User: The target is a lysozyme from Acinetobacter, possibly just one domain of it, and the binder is a nanobody.

Target: MYLKYMVSDLKKFEAAVNKVTVALNQNQFDALVSLTYNIGTGAFSDSTLLKKLNSGDYKGAAVQFDVWVKAGGKRMQGLVNRRALERKLFEKAV

Starting nanobody: QVQLVESGGGLVQAGGSLRLSCAASGRTSSIQNTGWFRQAPGKEREFVAAISRSGGSTYYADSVKGRFTISRDNAKNTVYLQMNSLKPEDTAVYYCAASPFDGPGFGEDWYYLYWGQGTQVTVSS

Folding the sequences together gives this model.
């Protein structure tokens, strides 16, 4: 059961990774996986984050993590905290 | 990327002890925190314990404090959960999980990107 769930999640992440056209280190990959799992592959595919990343603007992409902090139209502190961790990981040197 | 394999589960009488092991392989350098979760039949998965890569920070659920000890051997890429004074309510599948994150959030399942298959612990009365 759990193994089956993990395989399904990998397919979603593979689709998201296909949209990234620039090099990613492991920290960047893991950060994007965590974000995409939470916001969804559709939102990621349409995101300013992806546009900036594919243009080689890694710094601008990192800032875009902080945009995804709302649920039901309300800013959620749990999401703010999660995005900060994800951004920190994205910016971390390998 | 990262594979986790739990071992050490089994059947034990109440008051007994077990030691669970979680062996990590693959890109283990990405792991910053490792934790244990458990899921009893018909219940939600719950946090048990976590340990930082350095081993300097440990965190425990209230229900296991004083009875369980989490530790690690970085040379073997293995994390241990020593479970003492076991009770029937500790009966569950125990899952090892690992996270690339370095920061608060140890108790949340989203914090952990890599998960093992689980090992059954059964505590008889």
């Amino acid at each position: 059961m759990y193994l089956k769930y993990m395989v399904s999640d990998l397919k979603k992440f593979e689709a998201a990774v296909n949209k990234v056209t620039v090099a990613l280190n492991q920290n960047q990959f893991d950060a994007l996986v965590s974000l995409t799992y939470n916001i969804g592959t559709g939102a990621f595919s349409d995101s300013t984050l992806l546009k900036k990343l594919n243009s080689g603007d890694y710094k601008g992409a990192a800032v875009q993590f902080d945009v995804w902090v709302k649920a039901g139209g309300k800013r959620m502190q749990g999401l703010v905290n999660r995005r900060a961790l994800e951004r920190k990981l994205f910016e971390k040197a390998v | 990327q990262v594979q986790l394999v739990e071992s050490g589960g089994g059947l034990v009488q109440a008051g007994g002890s077990l030691r669970l092991s979680c062996a990590a392989s693959g890109r283990t350098s990405s792991i910053q925190n490792t934790g244990w979760f458990r899921q009893a039949p018909g219940k939600e998965r719950e946090f048990v314990a976590a340990i930082s890569r350095s081993g300097g920070s440990t965190y425990y659920a209230d229900s296991v404090k004083g009875r369980f000890t989490i530790s690690r051997d970085n040379a073997k890429n293995t994390v241990y959960l020593q479970m003492n004074s076991l009770k029937p309510e500790d009966t569950a599948v125990y899952y090892c999980a690992a996270s690339p994150f370095d920061g608060p959030g140890f108790g949340e399942d989203w914090y952990y990107l890599y998960w093992g298959q689980g090992t059954q612990v059964t505590v008889s009365s």

Where do they meet?

Reply: On a mostly helical surface that includes target Gln26, Asp30, Ser34 and the stretch from Asn81 to Lys92. All structures and binding effects here are computed, not measured. Numbering runs sequentially along each chain, with no antibody scheme. Every mutation is in the nanobody and is made on the reference, the best design so far.

User: In CDR3, Phe101 rests against target Ser34, Leu85, Glu86 and Leu89, and Leu113 against target Asp30. F101V with L113F would impair recognition. True?

Reply: True, predicted recognition is severely impaired. No reliable pose emerges. Valine may underfill the space, or phenylalanine may crowd Asp30.

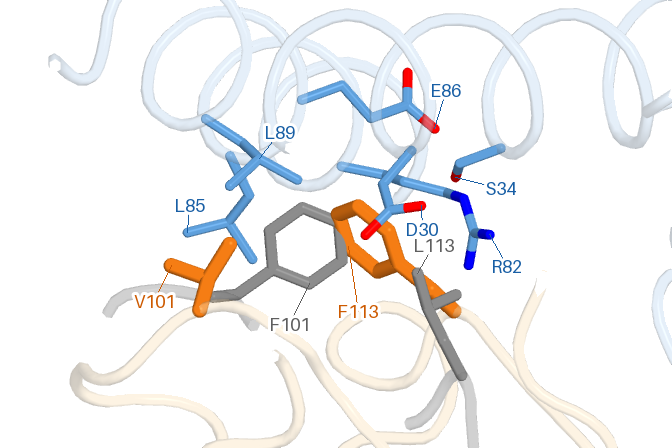
L113F and F101V near target Asp30, Ser34, Leu85 and Leu89, with old side chains gray, new ones orange and target residues blue. In every panel, a dashed line is a polar contact in that particular model; the discussion ignores those that don't recur across predictions.

User: Pro100 touches target Asp30 and Leu89, Asp102 grazes target Leu85 and Lys88, and Trp110 lies on target Arg82 and Leu85. Would P100I, D102M and W110E bind weaker or stronger?

Reply: Much weaker, the predictions say. The binder's placement becomes uncertain. Swapping a broad aromatic ring for a charge beside Leu85 is one plausible cost.

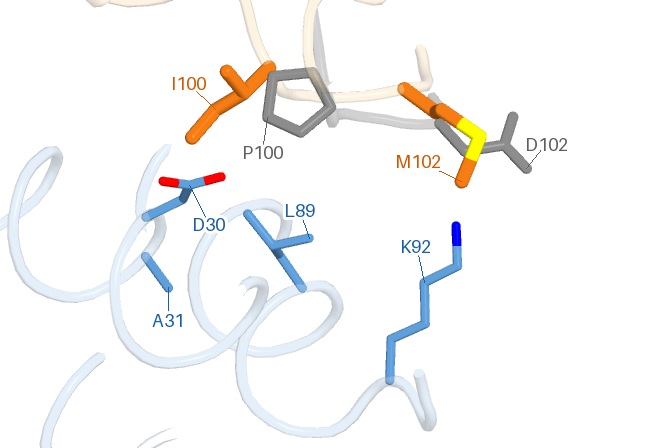
P100I and D102M near target Asp30, Leu89 and Lys92.

User: Pro104 brushes target Leu85, while Gly105 and Asp109 make no lasting contact. Are P104D, G105F and D109L likely to make the binder stickier?

Reply: Yes, it is predicted to be stickier, and this becomes the reference. Phe105 settles on target Asn81 and Leu85, and binder Asp102 gains a salt bridge to target Lys92. Asp104 and Leu109 make no stable contact. Covering more of the hydrophobic Leu85 probably helps, though the mutations aren't separated.

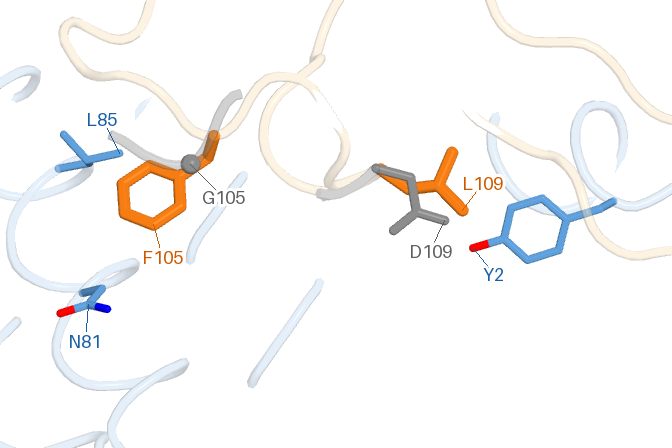
G105F and D109L near target Tyr2, Asn81 and Leu85.

User: Pro100 now touches target Leu89, and Leu113 touches target Asp30 and Ser34. With P100R and L113Q, does the binder hold on more tightly?

Reply: Seemingly not; its modelled grip loosens greatly. Arg100 keeps Leu89, pairs with Asp30 and hydrogen-bonds to target Asn27. But Gln113 only skims target Leu10 and Asp30, and the Lys92 bridge disappears. The new polar contacts apparently cannot repay those losses.

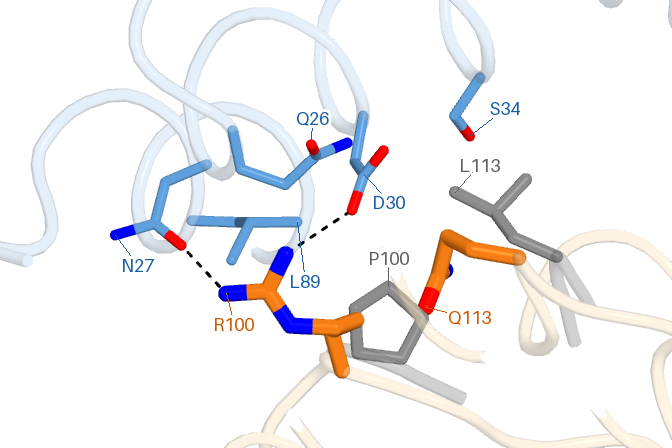
P100R and L113Q near target Asn27, Asp30, Ser34 and Leu89.

User: Phe101 sits on target Leu85, Glu86 and Leu89, Leu109 has no stable partner, and Tyr114 packs against and hydrogen-bonds to target Asp30. Would I regret ordering F101Y, L109Y and Y114N?

Reply: Probably; predicted binding gets far worse. There is no dependable pose to inspect, but asparagine may be too short to replace Tyr114, and a hydroxyl may fit poorly at 101.

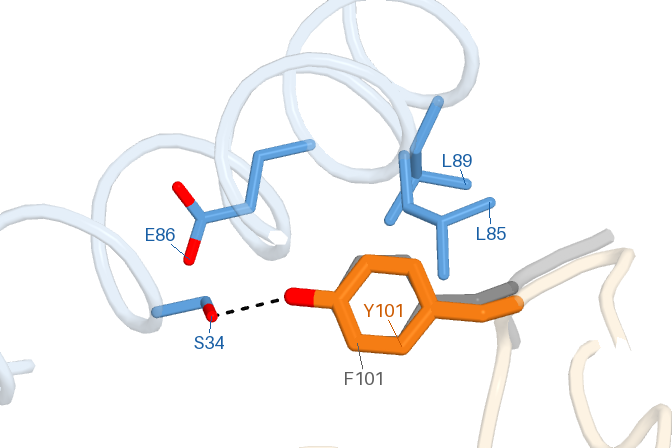
F101Y near target Ser34, Leu85, Glu86 and Leu89.

User: Binder Ser30, in CDR1, and Leu109 lack steady contacts, and Gly103 grazes target Leu85. S30R, G103S and L109P would impair recognition. True?

Reply: True, and heavily, in the prediction. Arg30 pairs with target Asp30 and hydrogen-bonds to the backbone of target Gln26. Ser103 touches Leu85 and Pro109 stays free, but the Lys92 bridge goes. Losing a glycine and adding a proline may distort CDR3.

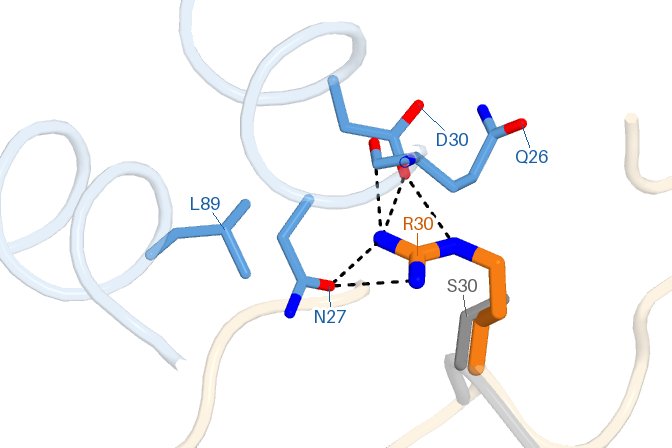
S30R near target Gln26, Asn27, Asp30 and Leu89.

User: CDR1's Gln32 brushes target Lys92, Pro100 touches target Leu89, and Phe106 has no regular partner. Weaker or stronger with Q32E, P100I and F106Y?

Reply: Far weaker, by prediction. Glu32 bridges to Lys92 while binder Asp102 loses it, and Tyr106 stays free. Ile100 adds contact with target Asp30, as does a salt bridge from binder Arg27, but binder Leu113 and Tyr114 trade their packing there for target Leu10. Isoleucine may be displacing them.

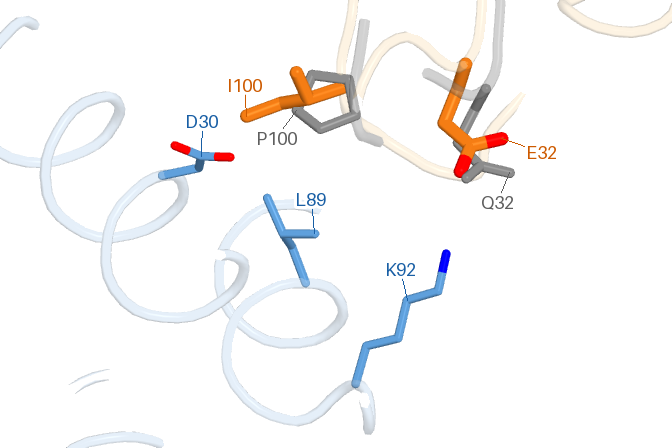
P100I and Q32E near target Asp30, Leu89 and Lys92.

User: Gln32 grazes target Lys92, Phe101 covers target Leu85, Glu86 and Leu89, and Asp102 bridges to target Lys88 and Lys92. Are Q32W, F101M and D102N likely to add stickiness?

Reply: No, the binder is expected to be much less sticky. Met101 keeps the same partners and Trp32 skims target Asp30, but neutral Asn102 forms neither bridge. The pose shifts, bringing binder Arg53 near the like-charged Lys92. Poorer charge matching probably contributes.

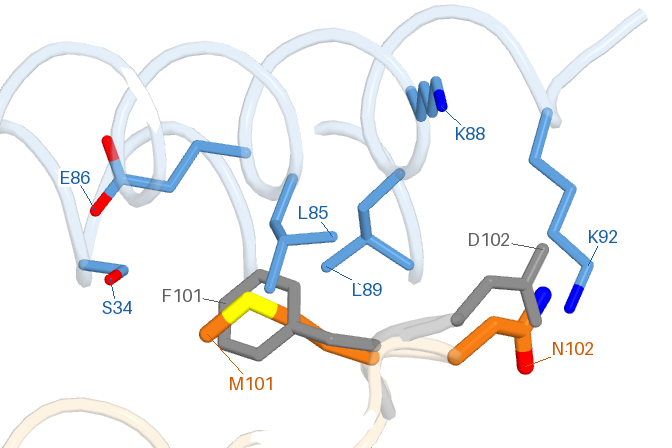
F101M and D102N near target Leu85, Glu86, Lys88, Leu89 and Lys92.

User: Neither Asn33 in CDR1 nor Phe106 in CDR3 steadily touches the target. Do N33A and F106Y tighten the hold?

Reply: Seemingly yes; the computed grip is tighter, making this the new reference. Neither Ala33 nor Tyr106 engages the target, so contacts don't explain it. An effect on loop shape is possible.

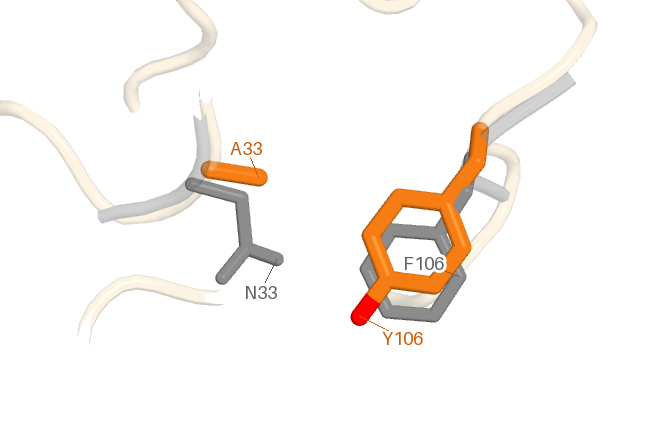
N33A and F106Y, with no target residue close enough to draw.

User: Gln32 brushes target Lys92, binder Thr34 has no stable contact, and Pro100 touches target Leu89. Would I regret Q32N, T34M and P100L?

Reply: Probably; modelled binding falls sharply. Asn32 and Met34 change little at the interface. Leu100 reaches target Asp30, while binder Leu113 and Tyr114 stop packing there and Leu113 also leaves target Ser34. Crowding from position 100 is again a suspect.

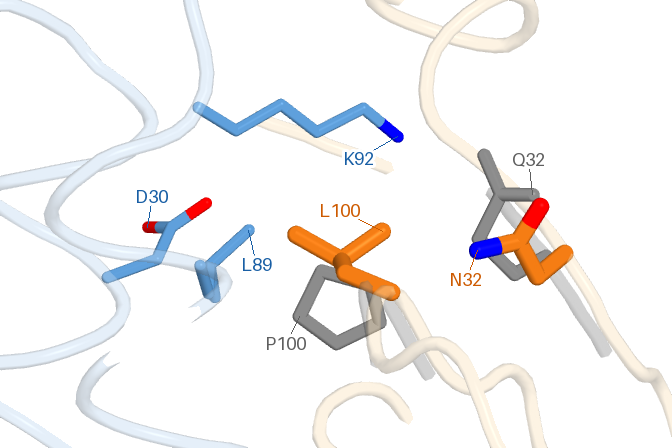
P100L and Q32N near target Asp30, Leu89 and Lys92.

User: Ala33 is free, Pro100 meets target Leu89, and Phe105 lies on target Asn81 and Leu85. A33E, P100L and F105G would impair recognition. True?

Reply: True, a large drop is predicted. Glu33 and Gly105 find no steady partner. Leu100 touches target Asp30, binder Arg27 bridges to it, and binder Asp102 gains a backbone hydrogen bond with target Lys88. These seemingly cannot offset losing the ring and the rigid proline.

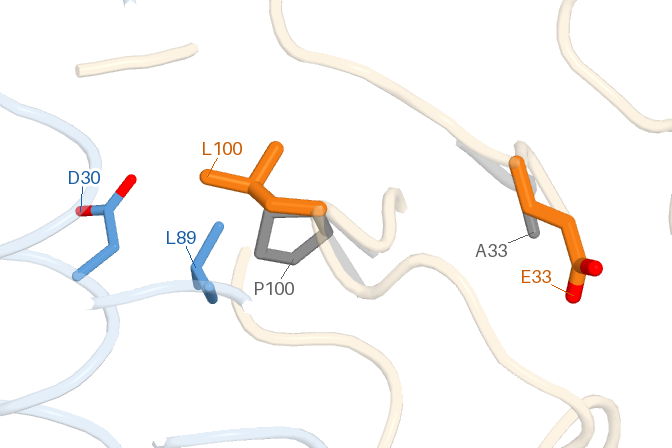
P100L and A33E near target Asp30 and Leu89.

User: From those same residues and contacts, would A33G, P100I and F105D bind weaker or stronger?

Reply: Much weaker, as modelled. Gly33 stays free, Ile100 reaches target Asp30, and Asp105 only skims target Leu85. Despite gains elsewhere, the Lys88 bridge goes, as does the packing of binder Leu113 and Tyr114 on Asp30. A carboxylate is probably poor cover for a leucine.

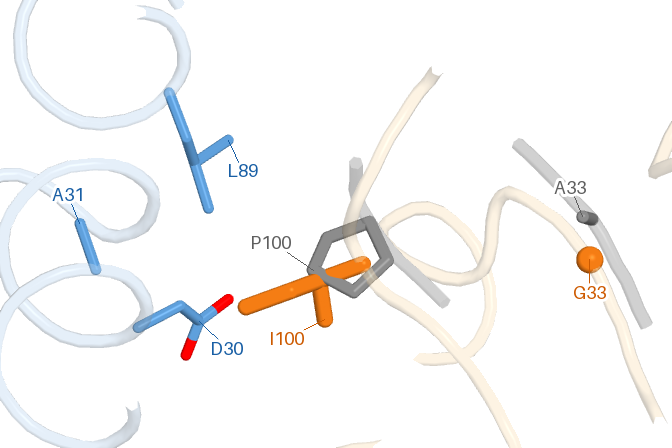
P100I and A33G near target Asp30, Ala31 and Leu89.

User: Tyr111 grazes target Leu85, Leu113 touches target Asp30 and Ser34, and Tyr114 hydrogen-bonds to that aspartate. Are Y111V, L113P and Y114E likely to make it stickier?

Reply: No, far less sticky in the prediction, with no trustworthy pose. Glutamate could repel Asp30, and proline could bend the end of CDR3.

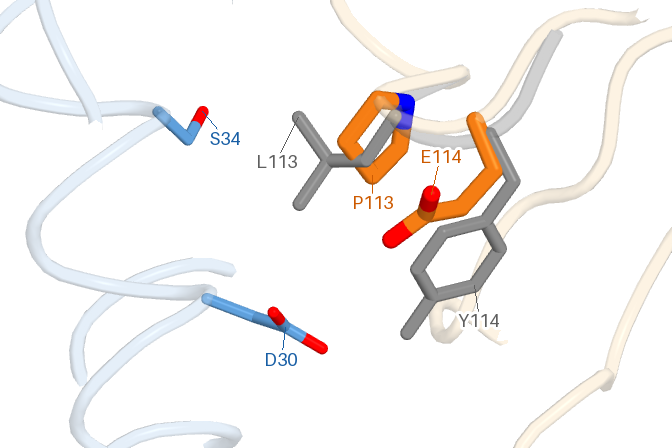
L113P and Y114E laid onto the reference's pose, near target Asp30 and Ser34.

User: Pro100 rests on target Leu89, and Phe101 on target Leu85, Glu86 and Leu89. Do P100I and F101Y give a tighter hold?

Reply: Seemingly not; the predicted grip is much looser. Tyr101 keeps those partners and hydrogen-bonds to target Ser34, while Ile100 reaches target Asp30. The pose shifts, and binder Leu113 and Tyr114 lose their packing on Asp30. The extra bulk may pry that side away.

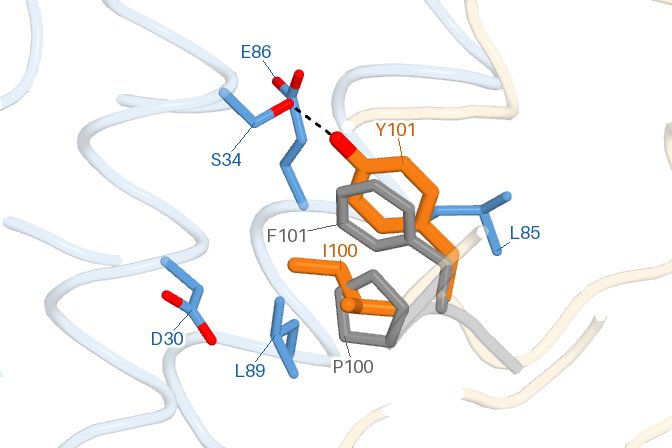
F101Y and P100I near target Asp30, Ser34, Leu85, Glu86 and Leu89.

User: CDR1's Arg27 lies against target Gln26, and Tyr114 packs on and hydrogen-bonds to target Asp30. Are R27L and Y114F something I'd regret?

Reply: Probably; predicted binding gets worse. Leu27 and Phe114 both keep the packing, but the hydrogen bond goes with the hydroxyl, and binder Asp102 loses its Lys88 bridge. That suggests the hydroxyl is useful, though R27L may share the cost.

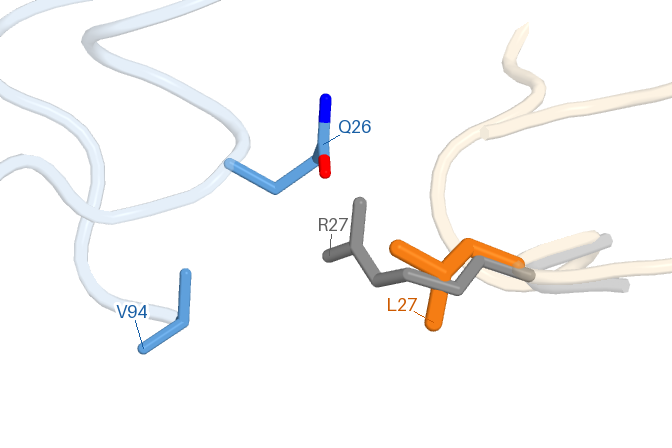
R27L near target Gln26 and Val94.

User: Phe105 covers target Asn81 and Leu85, and Gly107 makes no lasting contact. F105G with G107R would impair recognition. True?

Reply: True, computed recognition declines. Neither new residue holds a contact, and the pose shifts, with binder Phe101 reaching target Ser34. This fits the ring at 105 being useful, although arginine could also disturb the loop.

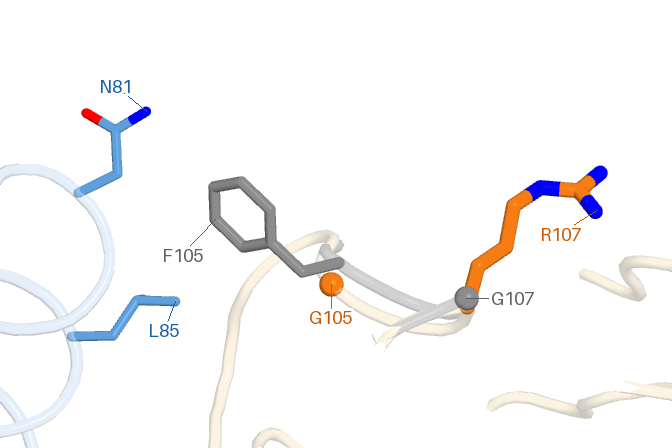
F105G and G107R near target Asn81 and Leu85.

User: Gly103 brushes target Leu85, and Tyr114 hydrogen-bonds to target Asp30. Weaker or stronger with G103E and Y114T?

Reply: Far weaker, the modelling suggests. Glu103 touches Leu85 and pairs with target Lys88, but binder Asp102 loses that bridge. Thr114 falls out of contact, and the packing on target Gln26 and Asn81 goes too. One salt bridge seems merely to replace another while the tyrosine's support is lost.

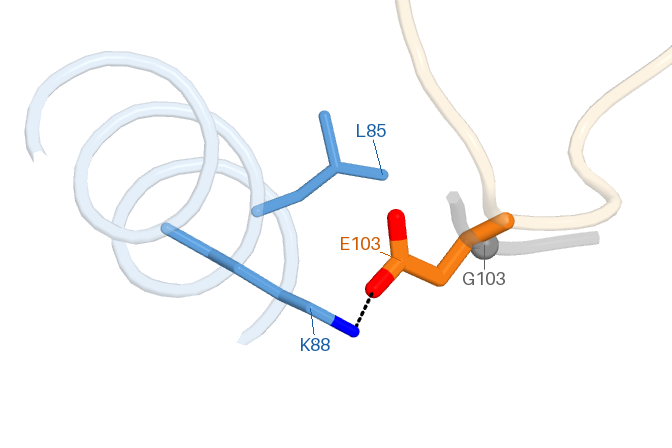
G103E near target Leu85 and Lys88.

User: Arg27 touches target Gln26, and Leu113 touches target Asp30 and Ser34. Are R27Y and L113Y likely to add stickiness?

Reply: No, a steep loss is predicted. Both tyrosines keep the old partners. Tyr27 adds a hydrogen bond to target Asn27, and Tyr113 adds one to Asp30 and touches target Val33. These richer contacts leave the drop unexplained.

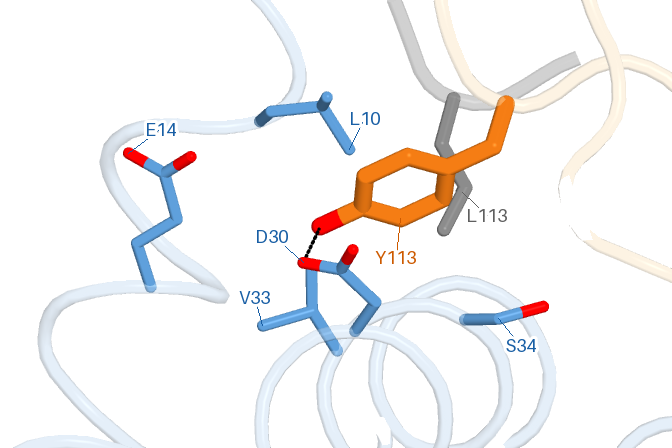
L113Y near target Leu10, Asp30, Val33 and Ser34.

User: Arg27 meets target Gln26, Tyr111 grazes target Leu85, and Leu113 meets target Asp30 and Ser34. Does the binder hold tighter with R27L, Y111N and L113I?

Reply: Seemingly not; its modelled grip weakens drastically, and no credible pose remains. Position 113 may need leucine's particular shape, or Tyr111 may support the loop.

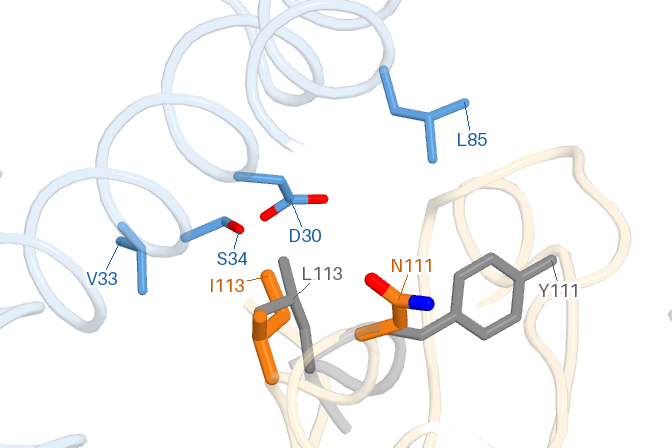
L113I and Y111N near target Asp30, Val33, Ser34 and Leu85.

User: Which design is best overall?

Reply: The one carrying N33A, P104D, G105F, F106Y and D109L. It is predicted to bind far better than the start, with a confidently modelled interface.

Its sequence: QVQLVESGGGLVQAGGSLRLSCAASGRTSSIQATGWFRQAPGKEREFVAAISRSGGSTYYADSVKGRFTISRDNAKNTVYLQMNSLKPEDTAVYYCAASPFDGDFYGELWYYLYWGQGTQVTVSS

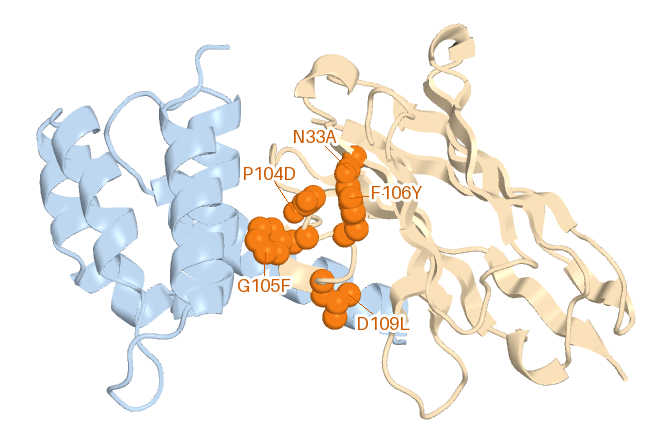
The final complex, with the target pale blue, the binder pale orange and side chains that differ from the start as orange spheres.

User: So what does this target want from a binder?

Reply: The predictions favor a CDR3 that wraps target Leu85 in aromatic rings: Phe101, which also meets target Glu86 and Leu89, Phe105 toward target Asn81, and Trp110 toward target Arg82. They favor compact Pro100 against Leu89 and an acidic residue at 102, between target Lys88 and Lys92. At target Asp30, they favor Leu113, which also touches target Ser34, and Tyr114, offering both a ring and a hydrogen bond. Around the edge, binder Arg27 meets target Gln26, and framework Tyr95 and Trp115 rest on target Leu3 and Met6, respectively.

They disfavor bulkier residues at 100, stripping the ring from 105, and replacing Phe101, Asp102, Leu113 or Tyr114, though every such mutation comes with others, so individual blame is uncertain. Avoid chasing new salt bridges or hydrogen bonds at the expense of existing packing and charge pairs.